A serine sat among the small and nonpolar side chains of a helix near the N-terminus of the target, a DUF1569 domain-containing protein from Betaproteobacteria. The starting design, a 71-residue minibinder with two helices, hydrogen-bonded to it.

Target sequence: MTKRRLVLTGLGVSLLTAAGAVTYRKSTVVITSIPEMQAKLASLRLNKLASSSGWQPYKVFVHLAQSIEYSMTGYPEMKPAAFQKTAGSAAFYAFSVAGAMTHNLTEPIPGAPAIAESGDVNAGIDMLIAALQKFENHAGDIKPHFAYGSLSKAEFAQAHVMHIENHLKLIQTTQSVA

Starting binder: GPSVLDYLLALADSALYNTLSLVSQYKRDNDDKGNDEAKKEAKESEEEAFRIHRLFVRAAYAFNKIIQSIP

Predicted structure:
């Protein structure tokens, strides 16, 4: 009897403390804006790029552009509504609190057409910059994310930038001393 | 910046810490003259807190694996 009260009290205090800390963190986290991300991507065009992931840089940039386009046109394959309302929604909320994504970096968008393994890297970068601009200018409805479900335009802007930044962690310039 | 997993593990650790702190207070409040019932209850509460911590850690890793599967 007393052991359950001590344990439940300890858990309750921790959950209340965590709820306050999460609320504060979410109100203070800063995520790169779309214009800032476009500037970062433009700066990569002057460099030779390599990738530490299983995808070459061209494929990474085209994959990222695909994801942004689908937020305006609709994703080809959706996860079940139950997943979107539970694990998917929780995942997006957790990423938005952290201000960063941790996700699979070599898995394609479900149902998306295959992307060439290599190509003109600068064309891939320009495609991604253009997709971001099209998203910024988009006046129509934003389509549900295949995993996260319905997001506002502001939330989807954050999702796009966090998705790009997670992939960029594994892209290096060849101007660095090898 | 801390990852989602880091936040979940910190929550698990916080729950353990706060529970063990409450157990310590309970022990101090009842330590005066060898209160065997309070010692038994404190020990059982510690064991329960560690069991819950193990489950929370497992759940945290399972959730993290799910979110990492999203491309």
């Amino acid at each position: 009897m007393t052991k359950r009260r001590l344990v439940l009290t300890g858990l309750g205090v921790s959950l209340l403390t965590a709820a306050g800390a999460v609320t504060y963190r979410k109100s203070t986290v800063v995520i790169t804006s779309i214009p800032e991300m476009q500037a970062k991507l433009a700066s990569l065009r002057l460099n030779k790029l390599a990738s530490s992931s299983g995808w070459q840089p061209y494929k990474v940039f085209v994959h990222l552009a695909q994801s942004i386009e689908y937020s305006m046109t609709g994703y080809p394959e959706m996860k079940p509504a139950a997943f979107q309302k539970t694990a998917g929604s929780a995942a997006f909320y957790a990423f938005s609190v952290a201000g960063a994504m941790t996700h699979n970096l070599t898995e394609p968008i479900p149902g998306a057409p295959a992307i060439a393994e290599s190509g003109d890297v600068n064309a891939g970068i320009d495609m991604l910059i253009a997709a971001l601009q099209k998203f910024e200018n988009h006046a129509g409805d934003i389509k549900p994310h295949f995993a996260y479900g319905s997001l506002s335009k502001a939330e989807f802007a954050q999702a796009h930038v966090m998705h790009i930044e997670n992939h960029l962690k594994l892209i290096q310039t060849t101007q660095s001393v090898a | 910046g801390p990852s989602v997993l880091d936040y979940l593990l910190a929550l698990a650790d916080s729950a353990l810490y706060n529970t063990l702190s409450l157990v310590s207070q309970y022990k101090r409040d009842n330590d005066d003259k060898g209160n065997d019932e309070a010692k038994k209850e404190a020990k059982e509460s510690e064991e329960e807190a560690f069991r819950i911590h193990r489950l929370f850690v497992r759940a945290a890793y399972a959730f993290n694996k799910i979110i990492q599967s999203i491309p």

All structures and binding effects here, however believable, were computed rather than measured. Each step edited the current lead, initially the starting design.

## Step 1: R51M

R51M, in the binder's second helix, left the ranking about the same and was not kept. Arg51 had sat near the like charge of target Lys3, whereas methionine found no steady partner. That repulsion apparently cost little.

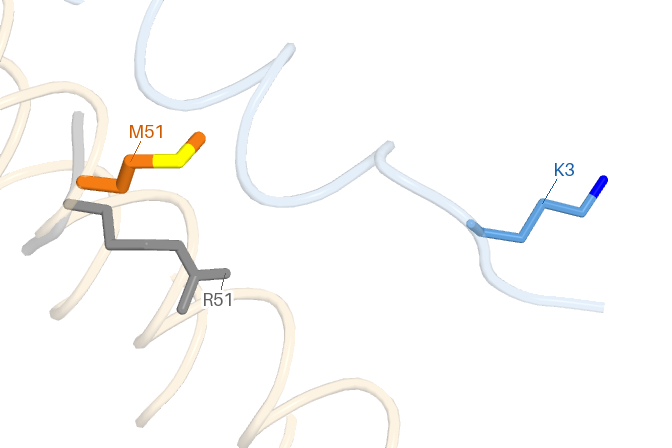
R51M beside target Lys3, with the old side chain in gray, the new in orange and the target in blue. Dashes in these pictures mark polar contacts in a single prediction; some don't hold up in repeat predictions, and the text doesn't count them.

## Step 2: V4K

With V4K, early in the first helix, computed binding went down. Val4 had rested against target Ala94 and Phe95, a nonpolar patch that probably accommodates a charge poorly. The variant could not be placed reliably, so its contacts were unknown.

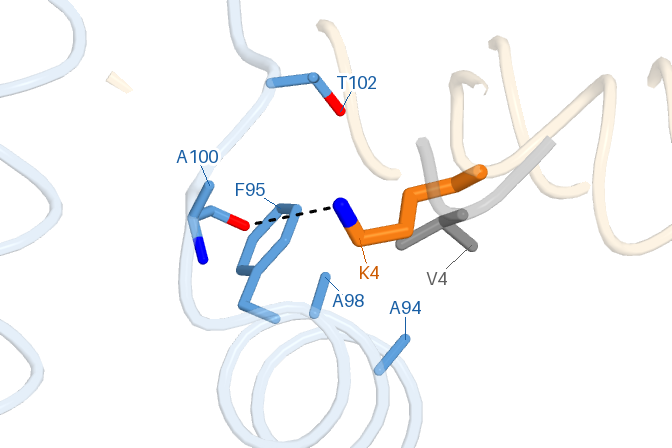
V4K with target Ala94, Phe95 and Ala98.

## Step 3: N64T and P71I

Together, N64T and P71I ranked worse. Asn64, in the second helix, had made no lasting contact, while the terminal Pro71 had nestled against target loop residues Glu107, Pro108 and Phe146. Losing the compact, rigid proline ring seemed the likelier cause, but the edits were not separated and the modelled complex was uncertain.

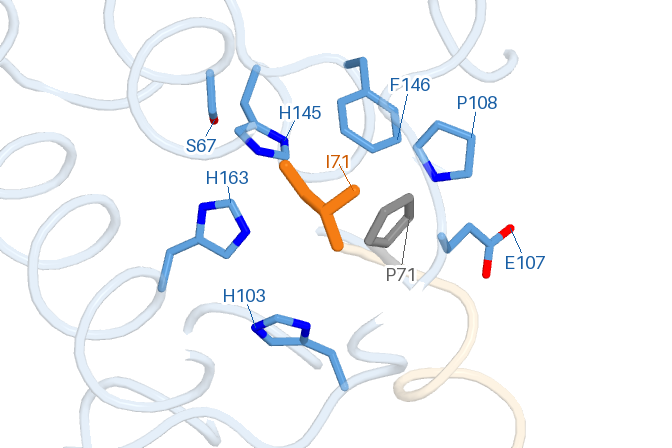
P71I with target Glu107, Pro108 and Phe146.

## Step 4: Q68L

Q68L, late in the second helix, made little difference to computed binding and was not carried forward. Leucine preserved the hydrogen bond to target Asn104, which joined the two backbones and needed no glutamine side chain. It also touched target His103, and binder Pro71 reached target Ile109, without evident benefit.

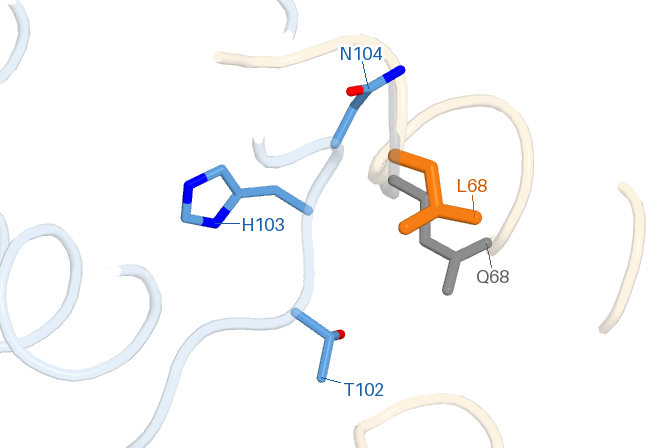
Q68L with target Thr102, His103 and Asn104.

## Step 5: Y26M

The calculation disfavored Y26M. From the first helix, Tyr26 had leaned on target Thr2 and Leu6. A flexible methionine may have been a poor substitute for the broad, flat ring, although no dependable structure emerged to confirm this.

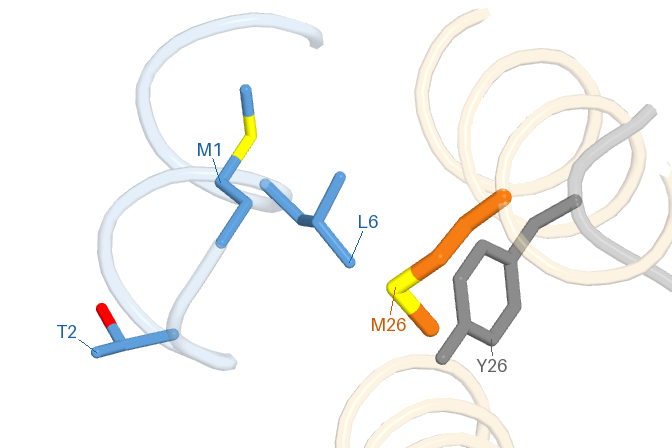
Y26M with target Met1, Thr2 and Leu6.

## Step 6: R51Q and P71R

The pair R51Q and P71R was predicted to destabilize the complex, and the binder's placement was unresolved. Glutamine removed the charge near target Lys3, while a long, charged arginine replaced the ring beside target Pro108 and Phe146. Since position 51 had tolerated methionine, suspicion again fell on the loss of Pro71, though no variant isolated it.

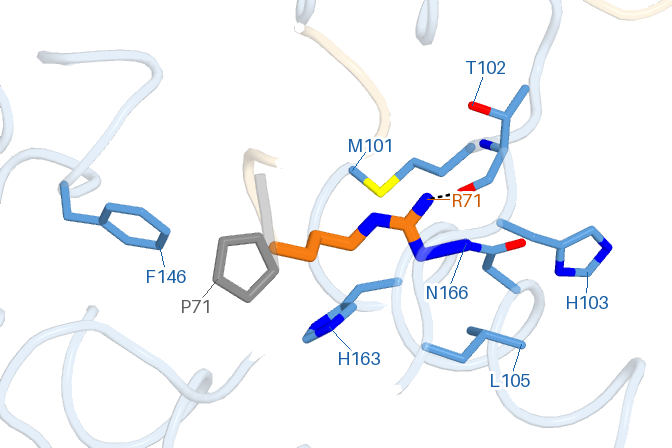
P71R with target His103, Phe146 and His163.

## Step 7: L11H

L11H, in the first helix, ranked about level with the current lead, which stayed unchanged. Leucine had contacted target Ser14, and histidine met target Ala18 instead. Binder Ser14 and Ala15 also lost their backbone hydrogen bonds to the target serine, so gains and losses may have cancelled.

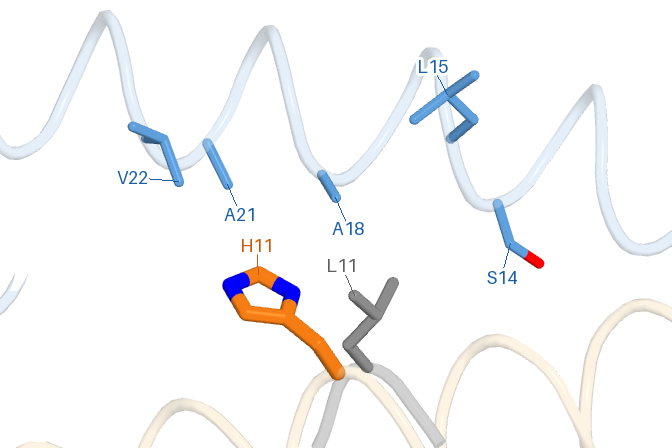
L11H with target Ser14, Leu15 and Ala18.

## Step 8: Y26S

Y26S was expected to hurt binding. No trustworthy arrangement was found, but serine was probably too short to cover target Thr2 and Leu6 as tyrosine had. Alongside the methionine result, this suggested a preference for the aromatic ring.

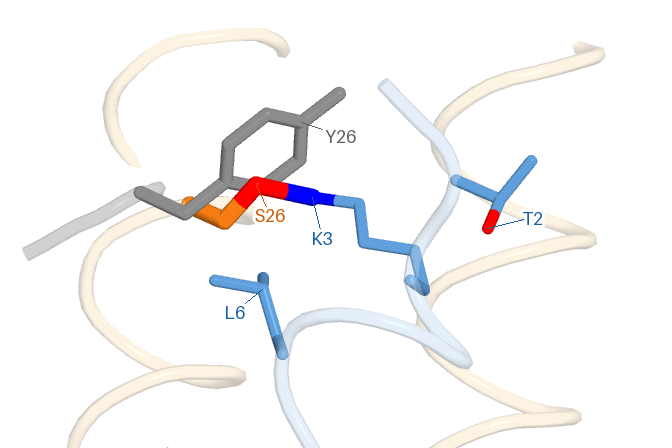
Y26S with target Thr2, Lys3 and Leu6.

## Step 9: I70N

Computed binding fell with I70N, in the binder's C-terminal loop. Ile70 had been tucked among target Phe83, Phe146, Ala147 and Tyr148. The new contacts could not be established, but an amide in this largely aromatic cluster would likely shed water for little return.

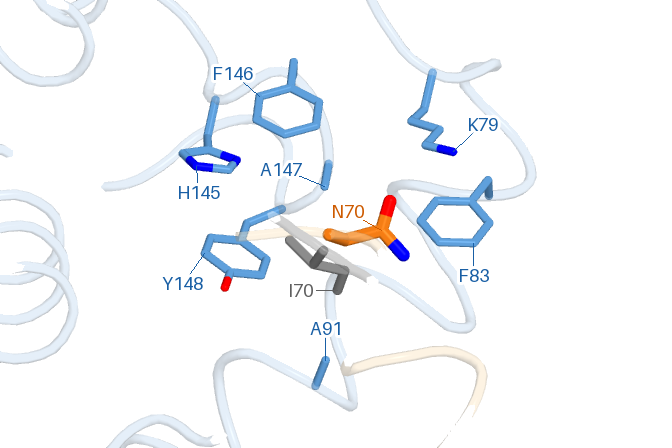
I70N with target Phe83, Phe146, Ala147 and Tyr148.

## Step 10: S45A

S45A, in the second helix, ranked better and became the current lead. Alanine touched target Lys3 and Leu6 just as serine had, so the contacts did not explain the gain. Its greater helix propensity, or the removal of a hydroxyl beside a leucine, may have contributed.

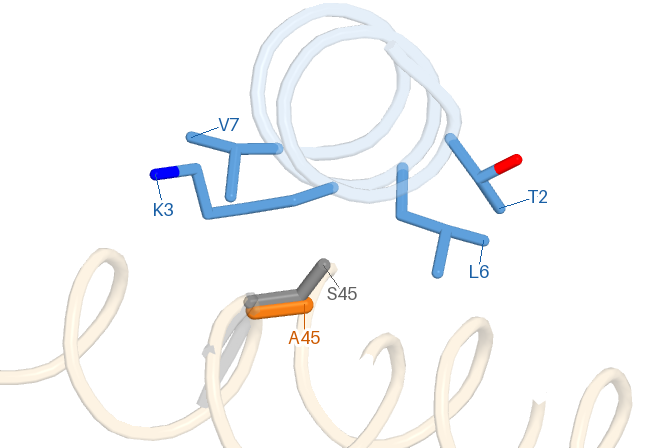
S45A with target Lys3, Leu6 and Val7.

## Step 11: Y7R and Q68R

Added to the S45A design, Y7R and Q68R were disfavored by the calculation. Tyr7, in the first helix, had lain against target Ala98, whereas arginine brought a positive charge close to target Arg25. Binder Arg68 retained the backbone bond to target Asn104, and binder Ile70 gained one. Repulsion and lost packing at position 7 offered the simplest explanation, though neither edit was tested alone.

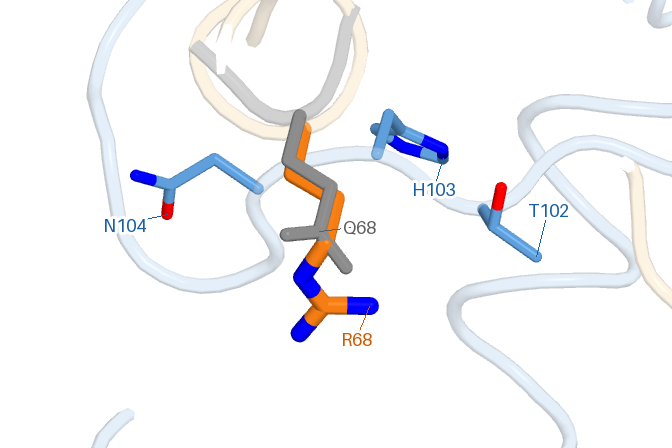
Q68R with target Thr102, His103 and Asn104.

## Step 12: V4L

V4L ranked worse than the current lead. Leucine still reached target Ala94 but lost valine's contact with target Phe95, and binder Tyr7 came away from target Ala98. With both lysine and leucine disfavored, this patch appeared to need a compact shape as well as nonpolar character.

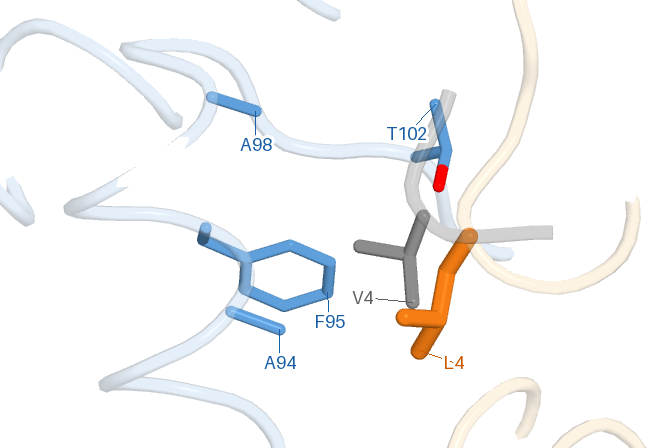
V4L with target Ala94, Phe95 and Ala98.

## Step 13: L22V

L22V, in the first helix, was predicted to stabilize the complex and joined S45A in the current lead. Leucine had touched target Thr9, and valine added target Leu6. Binder Asn18, Val23 and Phe63 also gained contacts with target Val13, Leu6 and Ala91, respectively. The shorter side chain plausibly let the helices settle closer together.

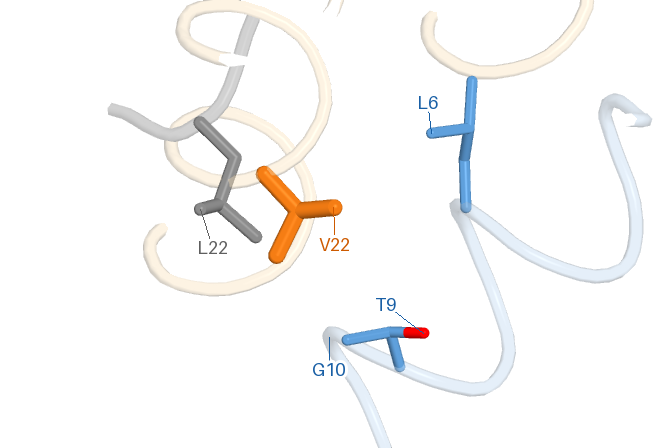
L22V with target Leu6, Thr9 and Gly10.

## Step 14: V4L and A45W

Combining V4L with A45W sent computed binding down sharply, leaving no reliable model of the complex. Val4 had sat against target Ala94 and Phe95, and Ala45 against target Lys3 and Leu6. V4L alone had cost less on the previous lead, which suggested that tryptophan added a penalty by crowding a space suited to alanine.

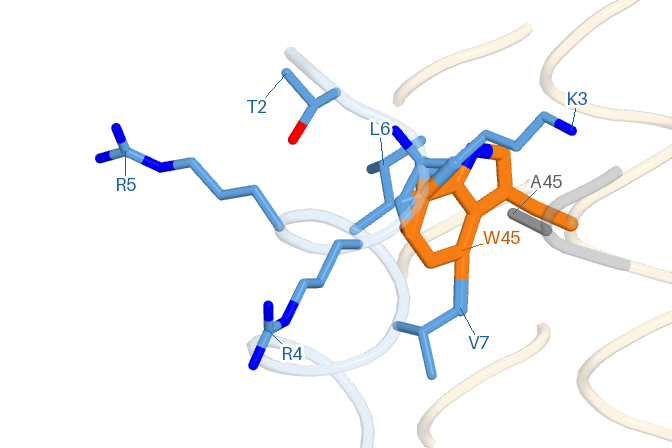
A45W with target Lys3, Leu6 and Val7.

## Step 15: L11F

The calculation favored L11F, and it was carried forward. Leu11 had only grazed target Ser14 and Ala18, while phenylalanine pressed against both and against target Leu15. A large nonpolar ring seemed to cover this helix face better than leucine, an advantage the smaller, more polar histidine had not shown.

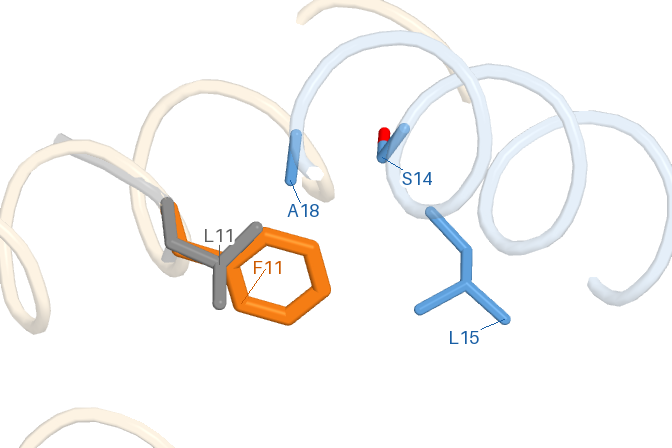
L11F with target Ser14, Leu15 and Ala18.

## Step 16: S3T and S14L

S3T and S14L together were expected to help, and both were kept. In the binder's N-terminal loop, Ser3 had brushed target Ala98 and Thr102, and threonine settled more firmly on the latter. In the first helix, Leu14 kept the backbone hydrogen bond to target Ser14 and added packing against that residue and target Thr17.

Elsewhere, binder Ala15 lost its hydrogen bond to target Ser14, and binder Asn18 and Gln68 lost contact with target Val13 and His103, respectively. The added packing presumably outweighed these losses, but neither edit could be credited separately.

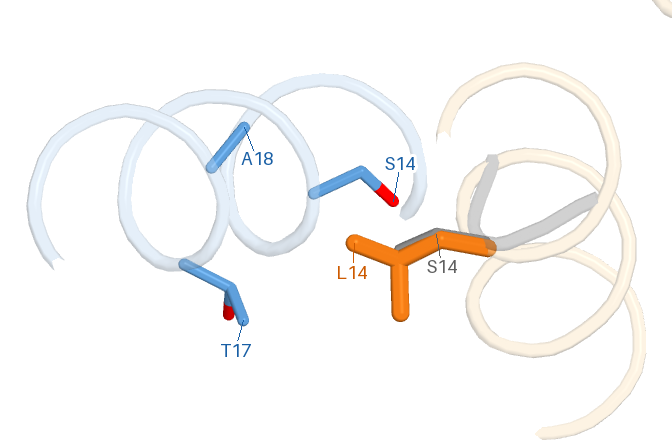
S14L with target Ser14, Thr17 and Ala18.

## The final lead

The best design carried S3T, L11F, S14L, L22V and S45A. It ranked far better than the start, and its interface was predicted with confidence.

Final binder: GPTVLDYLLAFADLALYNTLSVVSQYKRDNDDKGNDEAKKEAKEAEEEAFRIHRLFVRAAYAFNKIIQSIP

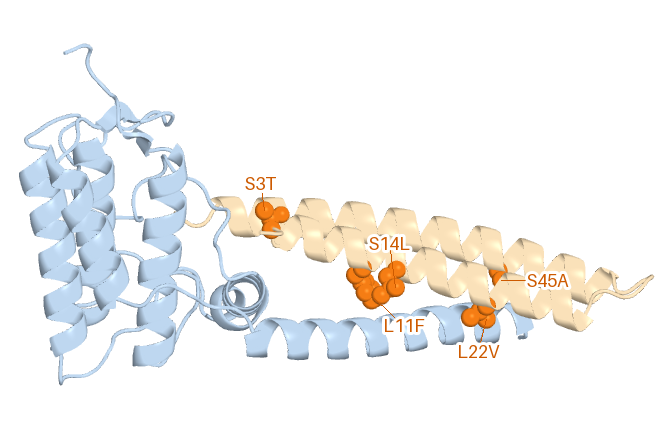
The final complex, with the target in pale blue, the binder in pale orange and side chains differing from the start as orange spheres.

Along the target's N-terminal helix, the predictions favored mostly nonpolar binder side chains sized to the available room. That meant aromatic rings at 11 and 26, a short valine at 22 and a small alanine at 45. Leucine at 14 was favored in company with threonine at 3. Hydrogen bonds tied binder Asn18 and the Leu14 backbone to target Ser14, and binder Tyr7 to target Arg25.

Across the rest of the site, they favored keeping binder Val4 against target Ala94 and Phe95, binder Ile70 in the aromatic cluster, and probably binder Pro71 against the target loops. Binder positions 51 and 68 each tolerated a nonpolar replacement without gain. The predictions argued against lysine or leucine at 4, loss of the ring at 26 and a polar amide at 70. Less directly, through paired edits, they also argued against a positive charge at 7, bulk at 45 and replacing the terminal proline.